# Mutating an antibody Fv against a Caenorhabditis briggsae protein

The target was the T20D4.11-like domain-containing protein of Caenorhabditis briggsae, possibly a single domain of it.

Target (residues unprefixed): MRKINTTCTDFLKCATKFKCGRTRKDVEEINKAVTLCDFHAFHLSPGWLDCVEKLDTTCVREWDPFPDLEGTEEENTVKQKEACRNFFGKDNCMEKEMLDMCSLDLWEDIRKHYLATNKVIKACDFD

Starting Fv (heavy chain H:, light chain L:, each numbered sequentially): VH: QVQLKQSGPGLVQPGGSLSITCTVSGFSLTKYGVHWVRQSPGKGLEWLGVIFMYDTIKYNTPFTSRLSINKDNSKSQVFFKMNSLQSNDTAIYYCARSDYRYPHILEYWGQGTLVTVSA VL: DIQMTQSPVILSVSPGERVSFSCRASQSISNQLHWYQQRTNGSPRLLIKYATQSVSGIPSRFSGSGSGTDFTLSINSVESEDIADYYCQQSLQALLTFGAGTKLELK

Folding the sequences together gives this model.
């Protein structure tokens, strides 16, 4: 965890320099790596940590939008389908609780990071 | 115009119950939370609880057993009820609307309801 | 719980003077500190949010500074309408707490 964060921090410092003079495909792959590093860094941010501290509910404890897929193909398909249906919790409870208990700005950041990460790893097809 | 209008003052006997209605206008209870705060000479401003736009309810710990906050979005009303009042519950009780972006900032306040508990 | 300590209890100043109100938190609250004004027989009124951010409709003579544990509200030229009690409030924890207040008086 600490080693991964250091690698992402070093990468983010250099990422803008690597984009100069590159093809669109190369820039797109760099942007994907930036997205994944930003996702990791976001979960270490004071805003995230302060919000999660306020949430002590079944919704936040059961929220697993990117589950481990270590079972059979049938088990993984069911798991992925359920995770996508409840991407922001059952009945959108993560959105509702974060808007009630944290802030609009934080919810918008959470939504942005999770949807961007989903697009990179192609976990859910939301159209 | 954002307004929070509270029901009038109350005289409550020890052990009695307090009910205050906060009627709101200029905004929807489906988009903003409403907090309750009281003010007394001994304790100053004391936060009591909140009901948020998606119906999350929180109470200050000492009040959890005797405080109830509810709302009716269609009537634009928030209902505050507290039981088992004693003399140290004498205070001015306020409802206050939270800020749109930041639900723990109390942006607009009602006029206050003086509640006196006397034998 | 986070305790908010305001000092002094009373500030006495002449019109036109600069005045500062102190609020100290028992632990770091980052910038999650808000200031309220309450005139005699009135309800509290939000003045400053997140330690330093202006609020629409509040005169520009009001400003806030600080972060962490030590916070200051300032009025750069006191007017007679500023006679009031001033309160700070933290929002780091869901259990909101207020300071005991500072009374502003004119000499």
């Amino acid at each position: 965890m600490r080693k991964i964060n250091t690698t992402c921090t070093d990468f983010l410092k250099c990422a803008t320099k690597f984009k100069c003079g590159r093809t669109r495909k190369d820039v797109e792959e760099i942007n994907k790596a930036v997205t994944l590093c930003d996702f990791h860094a976001f979960h270490l941010s004071p805003g995230w940590l302060d919000c999660v501290e306020k949430l002590d509910t079944t919704c936040v404890r059961e929220w697993d939008p990117f589950p481990d897929l270590e079972g059979t193909e049938e088990e993984n398909t069911v798991k992925q389908k359920e995770a996508c249906r409840n991407f922001f919790g059952k009945d959108n409870c993560m959105e509702k609780e974060m808007l009630d208990m944290c802030s609009l700005d934080l919810w918008e950041d959470i939504r942005k990071h999770y949807l961007a990460t989903n697009k990179v790893i192609k976990a859910c097809d939301f159209d | 115009q954002v307004q929070l209008k509270q029901s009038g003052p109350g005289l409550v006997q020890p052990g009695g119950s307090l009910s205050i209605t906060c009627t709101v206008s200029g905004f929807s209870l489906t988009k903003y939370g409403v907090h309750w705060v009281r003010q007394s000479p001994g304790k100053g401003l004391e936060w009591l609880g909140v009901i948020f736009m998606y119906d999350t309810i929180k109470y200050n710990t000492p009040f959890t057993s005797r405080l109830s906050i509810n709302k009716d979005n269609s009537k634009s009303q928030v209902f505050f009820k507290m039981n088992s009042l004693q003399s140290n519950d004498t205070a001015i009780y306020y409802c206050a609307r939270s800020d749109y972006r930041y639900p723990h900032i109390l942006e607009y306040w009602g006029q206050g309801t003086l509640v006196t508990v006397s034998a | 719980d986070i305790q908010m300590t305001q000092s002094p209890v009373i500030l006495s100043v002449s019109p036109g003077e600069r005045v500062s109100f102190s609020c100290r938190a028992s632990q770091s609250i980052s910038n999650q500190l808000h200031w309220y004004q309450q005139r005699t027989n009135g309800s509290p009124r939000l003045l400053i949010k997140y330690a330093t951010q202006s609020v629409s409709g509040i005169p520009s003579r009001f400003s806030g500074s600080g972060s962490g544990t030590d916070f200051t509200l300032s009025i750069n030229s006191v007017e007679s309408e500023d006679i009031a009690d001033y309160y700070c409030q933290q929002s780091l924890q869901a259990l909101l707490t207020f300071g005991a207040g500072t009374k502003l008086e004119l000499k």

All structures and binding effects described here were predicted by computation, and none is an experimental result.

## Trial 1

H:R101E was predicted to diminish binding greatly. In CDR-H3, H:R101 had formed a salt bridge with target D105, packed against L104 and shared a backbone-to-backbone hydrogen bond with it. The variant could not be placed reliably on the target. Glutamate presumably turned attraction to D105 into repulsion, and the starting design remained the baseline.

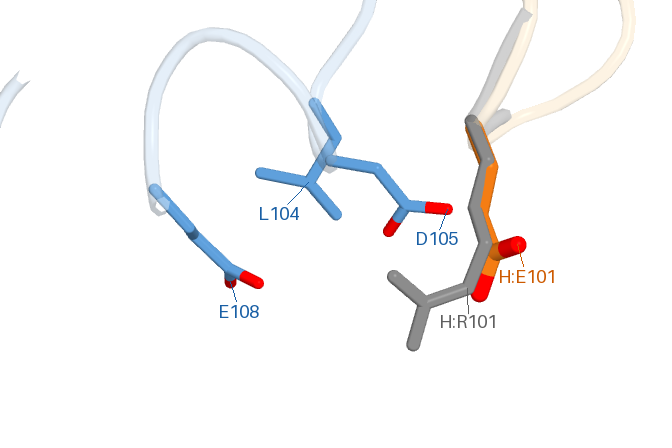
H:R101E overlaid on the earlier pose near L104, D105 and E108, with the old side chain gray, the new one orange and target residues blue. These views use one predicted model apiece and draw its polar contacts as dashes; the discussion ignores those that don't recur across predictions.

## Trial 2

H:Y102R with H:P103R gave a poorer predicted binder. These CDR-H3 residues had met the target around its loop residue S103: H:Y102 touched S103 and hydrogen-bonded to D105, while H:P103 lay against D100, C102 and S103. The variant's pose was uncertain. Arginine might seem suited to the nearby aspartates, but its length may have been hard to accommodate. Neither mutation was kept.

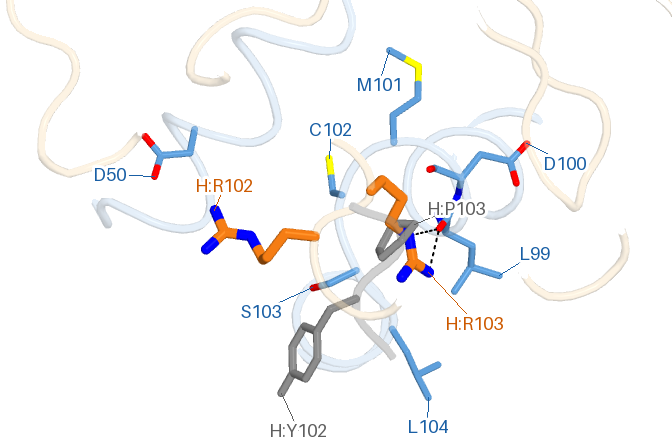
H:Y102R and H:P103R with target D50 and the stretch from L99 to L104.

## Trial 3

The calculation strongly disfavored H:Y54E with H:P103Y. In CDR-H2, H:Y54 had rested on K96, L99 and D100, its backbone hydrogen-bonding to D100. No dependable pose emerged for the variant. Glutamate would bring a like charge toward D100, and tyrosine might crowd the space that proline had filled; either could explain the result. The baseline stood.

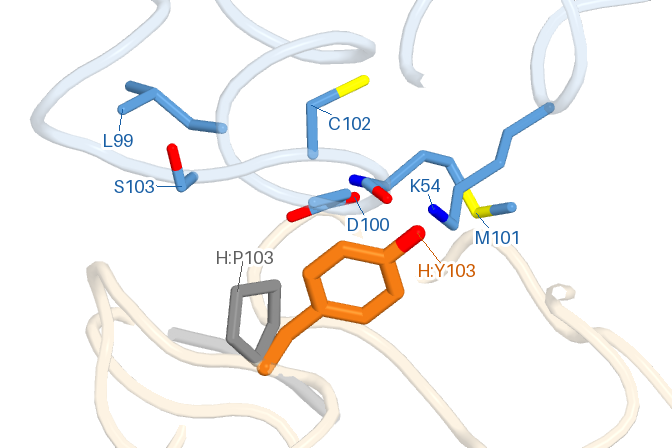
H:P103Y superimposed on the earlier pose, with target K54 and L99 through S103.

## Trial 4

H:F52V with H:R101H made a far poorer predicted binder. The ring of H:F52, in CDR-H2, had covered D100 and M101, and valine offered less surface. Histidine, short and mostly neutral, was unlikely to reproduce the salt bridge from H:R101 to D105. With no reliable pose, these explanations remained inferences, and the pair was dropped.

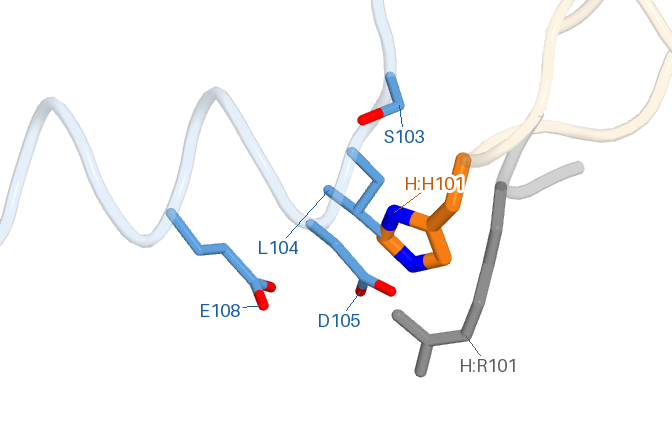
H:R101H laid onto the earlier pose beside target S103, L104, D105 and E108.

## Trial 5

H:H104N was predicted to diminish binding sharply. This CDR-H3 histidine had packed against target K54 and hydrogen-bonded to the backbone of M101. Asparagine can also form hydrogen bonds, yet the variant found no convincing placement, suggesting that the ring's shape or reach mattered. Histidine stayed.

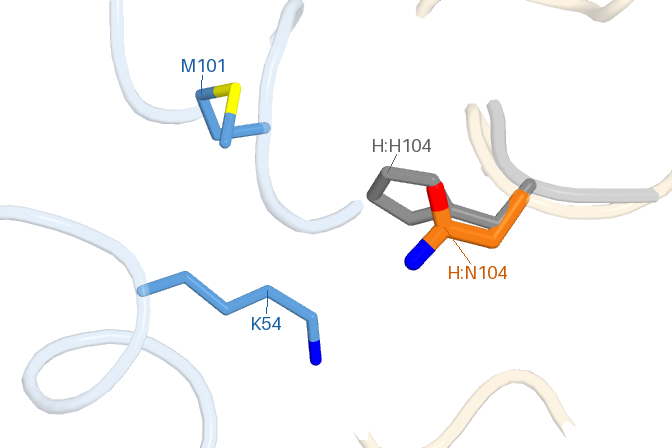
H:H104N overlaid on the earlier pose with target K54 and M101.

## Trial 6

L:A94Y was predicted to boost binding. The CDR-L3 alanine had only grazed K54 and M101, whereas tyrosine packed against K54. An aromatic ring can lie along the hydrocarbon part of a lysine, which probably helped here. H:P103 also gained contact with M101.

The improvement came despite losses: H:K58 left M101, and the hydrogen bonds from the H:T56 backbone to D100 and from H:H104 to the M101 backbone disappeared. This variant became the baseline.

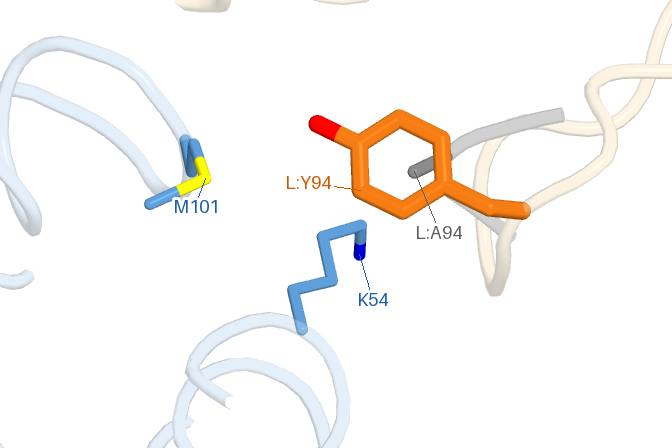
L:A94Y with target K54 and M101.

## Trial 7

H:P103Q was heavily disfavored by the calculation. Proline had nestled against D100, M101, C102 and S103; glutamine retained only D100. Its neighbors suffered too, as H:R101 stopped packing on L104 and H:H104 on M101.

A new hydrogen bond from L:Q93 to E53 and restored contacts at H:T56 and H:K58 did not compensate. The compact, rigid proline probably both fitted this surface and shaped CDR-H3, and it was retained.

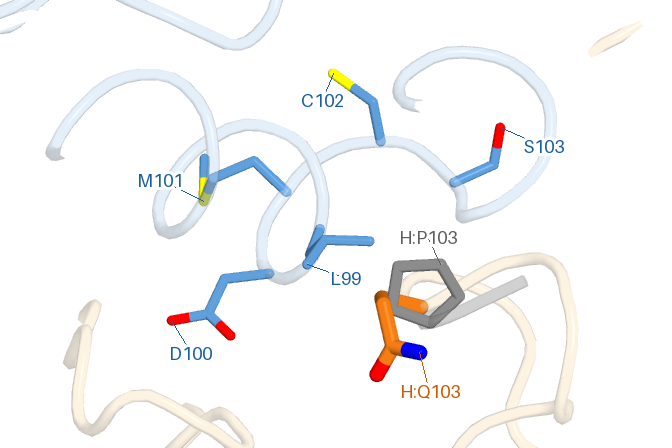
H:P103Q against target L99 through S103.

## Trial 8

L:Q32W with L:Y94E produced a poorer predicted binder. In CDR-L1, L:Q32 had hydrogen-bonded to D50. The variant adopted a different pose, in which tryptophan packed against L49 and E53 and hydrogen-bonded to E53. Glutamate at L:94 gave up the packing on K54 and made no lasting contact, despite its complementary charge. Losing the ring may have been costly, though the paired change and shifted pose obscured the cause. The baseline was unchanged.

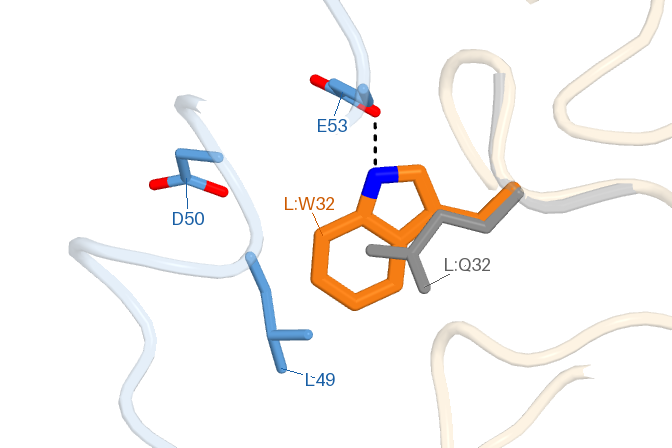
L:Q32W near target L49, D50 and E53, with the old binder laid onto the new pose.

## Trial 9

The calculation favored H:Y102D with L:Q32R. Tyrosine had packed on S103 and D105 and hydrogen-bonded to D105, while aspartate merely brushed C102 and S103. Arginine at L:32 lost the hydrogen bond to D50 and found no steady partner. Elsewhere, the H:T56 backbone regained its bond to D100, and H:P103 lost touch with S103.

These contacts did not readily explain the gain, and neither mutation could be credited alone. Both entered the baseline.

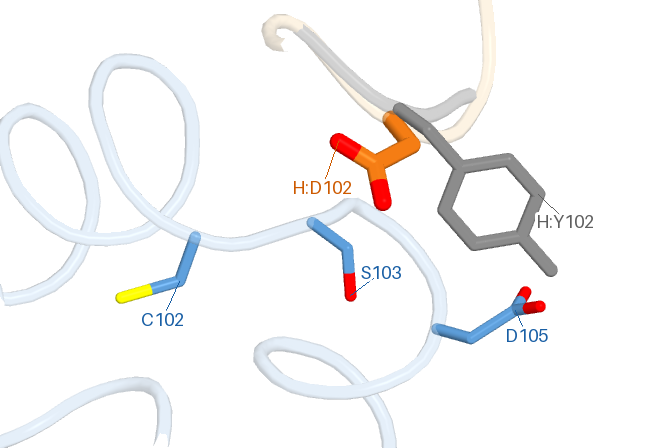
H:Y102D beside target C102, S103 and D105.

## Trial 10

H:T56V with H:Y100R was predicted to diminish binding. In CDR-H2, H:T56 had hydrogen-bonded to D100 through side chain and backbone. Valine, similar in shape but lacking the hydroxyl, kept the packing on D100 and M101 and lost that bonding. In CDR-H3, H:Y100 had rested on L104, which arginine hardly reached. Either loss could have mattered, and the pair was discarded.

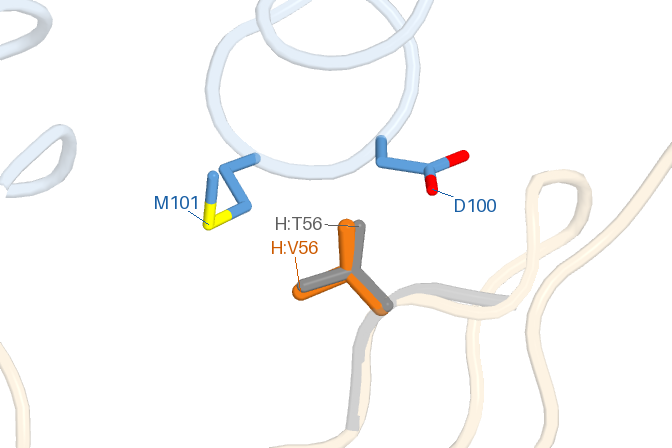
H:T56V with target D100 and M101.

## Trial 11

H:P103A with L:S91D was disfavored by the calculation. Alanine still touched M101 and made a backbone-to-backbone hydrogen bond with C102, but lost proline's packing on D100 and C102. Aspartate in CDR-L3 preserved the backbone bond that L:S91 had made to K54, without adding a salt bridge.

Meanwhile, L:R32 came close to the like-charged K54, and the H:T56 backbone lost its bond to D100. Reduced packing and repulsion were both plausible causes. The baseline held.

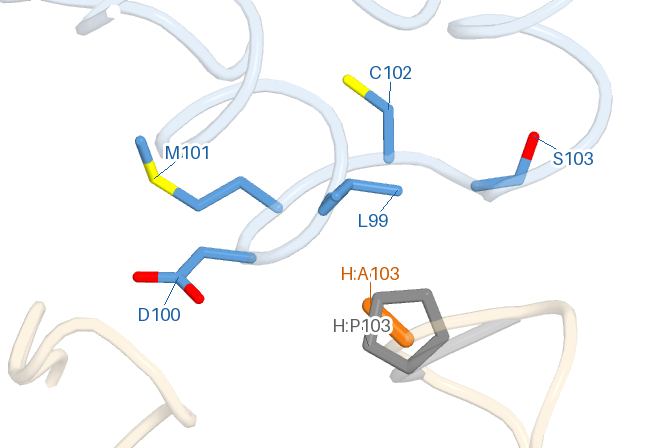
H:P103A near target L99 through S103.

## Trial 12

H:Y54T with H:T56Q yielded a much poorer predicted binder. Threonine at H:54 kept K96 and the backbone bond to D100, and added a side-chain bond to D100, but no longer packed on L99 or D100. Glutamine at H:56 kept M101 while trading its hold on D100 for a hydrogen bond to E97.

H:M53 gained packing on K96 and D100, but H:H104 slid from K54 and M101 to C102, and L:L92 left D50. The disturbance thus appeared to spread well beyond CDR-H2. Neither mutation was carried forward.

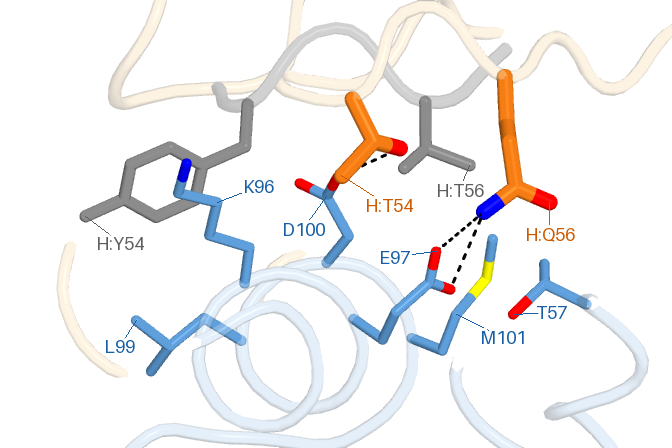
H:Y54T and H:T56Q with target T57, K96, E97, L99, D100 and M101.

## Trial 13

For H:F52Y with H:M53S, the prediction was diminished binding. Tyrosine covered D100 and M101 as phenylalanine had. Serine, next to it in CDR-H2, kept methionine's backbone bond to D100 and added a side-chain bond, but lost the packing on L99.

H:K58 and L:Y94 picked up M101, while H:T56 lost it, H:H104 left K54 and L:L92 left D50. These wider losses may have outweighed the gains, and the baseline was kept.

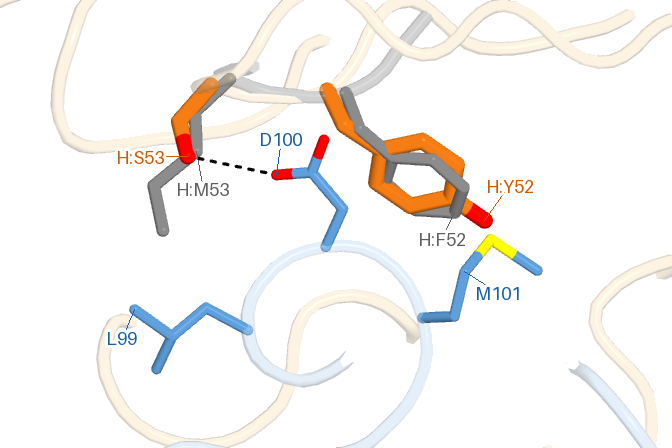
H:F52Y and H:M53S beside target L99, D100 and M101.

## Trial 14

H:M53R with L:L95T gave a better predicted binder. Arginine retained the backbone hydrogen bond to D100 and gave up methionine's packing on L99, which was evidently dispensable here. In CDR-L3, neither leucine nor threonine at L:95 touched the target consistently. A positive charge near D100 might have helped, but no salt bridge appeared, and the contacts left the gain unexplained. The pair joined the baseline.

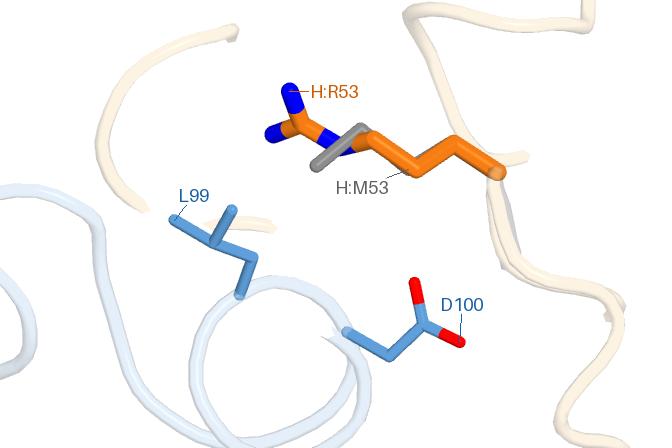
H:M53R with target L99 and D100.

## Trial 15

The calculation disfavored H:Y54H with H:Y100H. Histidine at H:54 preserved tyrosine's contacts and added hydrogen bonds to D100 and the K96 backbone. Histidine at H:100 still packed on L104. The only loss was the H:R53 backbone bond to D100. Smaller, more polar rings may have covered the leucines less well, although the contacts did not establish this. Both tyrosines stayed.

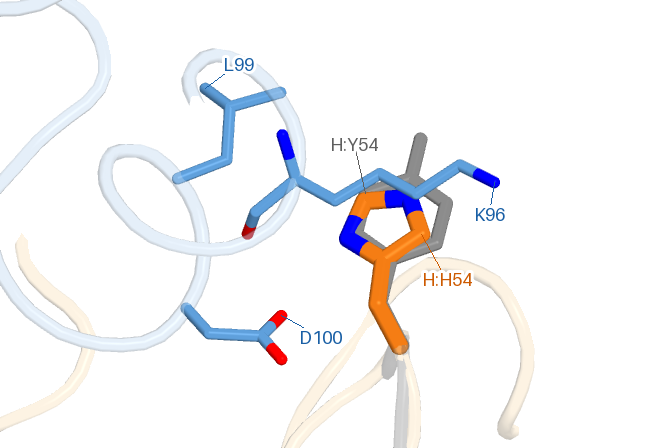
H:Y54H near target K96, L99 and D100.

## The final design and what the target wants

The best design came from trial 14 and carried H:M53R, H:Y102D, L:Q32R, L:A94Y and L:L95T. It was a far better predicted binder than the start, with a confidently modelled interface.

Final Fv: VH: QVQLKQSGPGLVQPGGSLSITCTVSGFSLTKYGVHWVRQSPGKGLEWLGVIFRYDTIKYNTPFTSRLSINKDNSKSQVFFKMNSLQSNDTAIYYCARSDYRDPHILEYWGQGTLVTVSA VL: DIQMTQSPVILSVSPGERVSFSCRASQSISNRLHWYQQRTNGSPRLLIKYATQSVSGIPSRFSGSGSGTDFTLSINSVESEDIADYYCQQSLQYTLTFGAGTKLELK

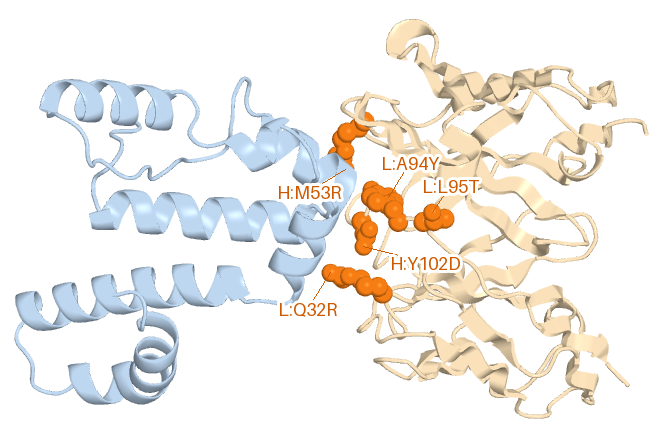
The final complex, with the target pale blue, the binder pale orange and side chains that differ from the start as orange spheres.

The predictions favored a binder that grips the largely helical stretch from K96 to D105, together with D50 and K54. Around D100, they favored aromatic rings at H:F52 and H:Y54, a small hydroxyl side chain at H:T56, and backbone hydrogen bonds from H:R53, H:Y54 and H:T56. At L104 and D105, they favored the ring of H:Y100 and the long, positive H:R101. The compact H:P103 suited D100 and C102, and the H:H104 ring bridged M101 and K54. L:Y94 supplied aromatic packing on K54, supported by backbone bonds from L:S91 and L:L92, the latter also touching D50.

Single mutations gave the clearest evidence: for tyrosine at L:94, and against an acid at H:101, glutamine at H:103 and asparagine at H:104. Paired mutations suggested, less firmly, avoiding any other replacement of H:P103, shrinking the aromatic rings, or accepting extra hydrogen bonds at the expense of packing.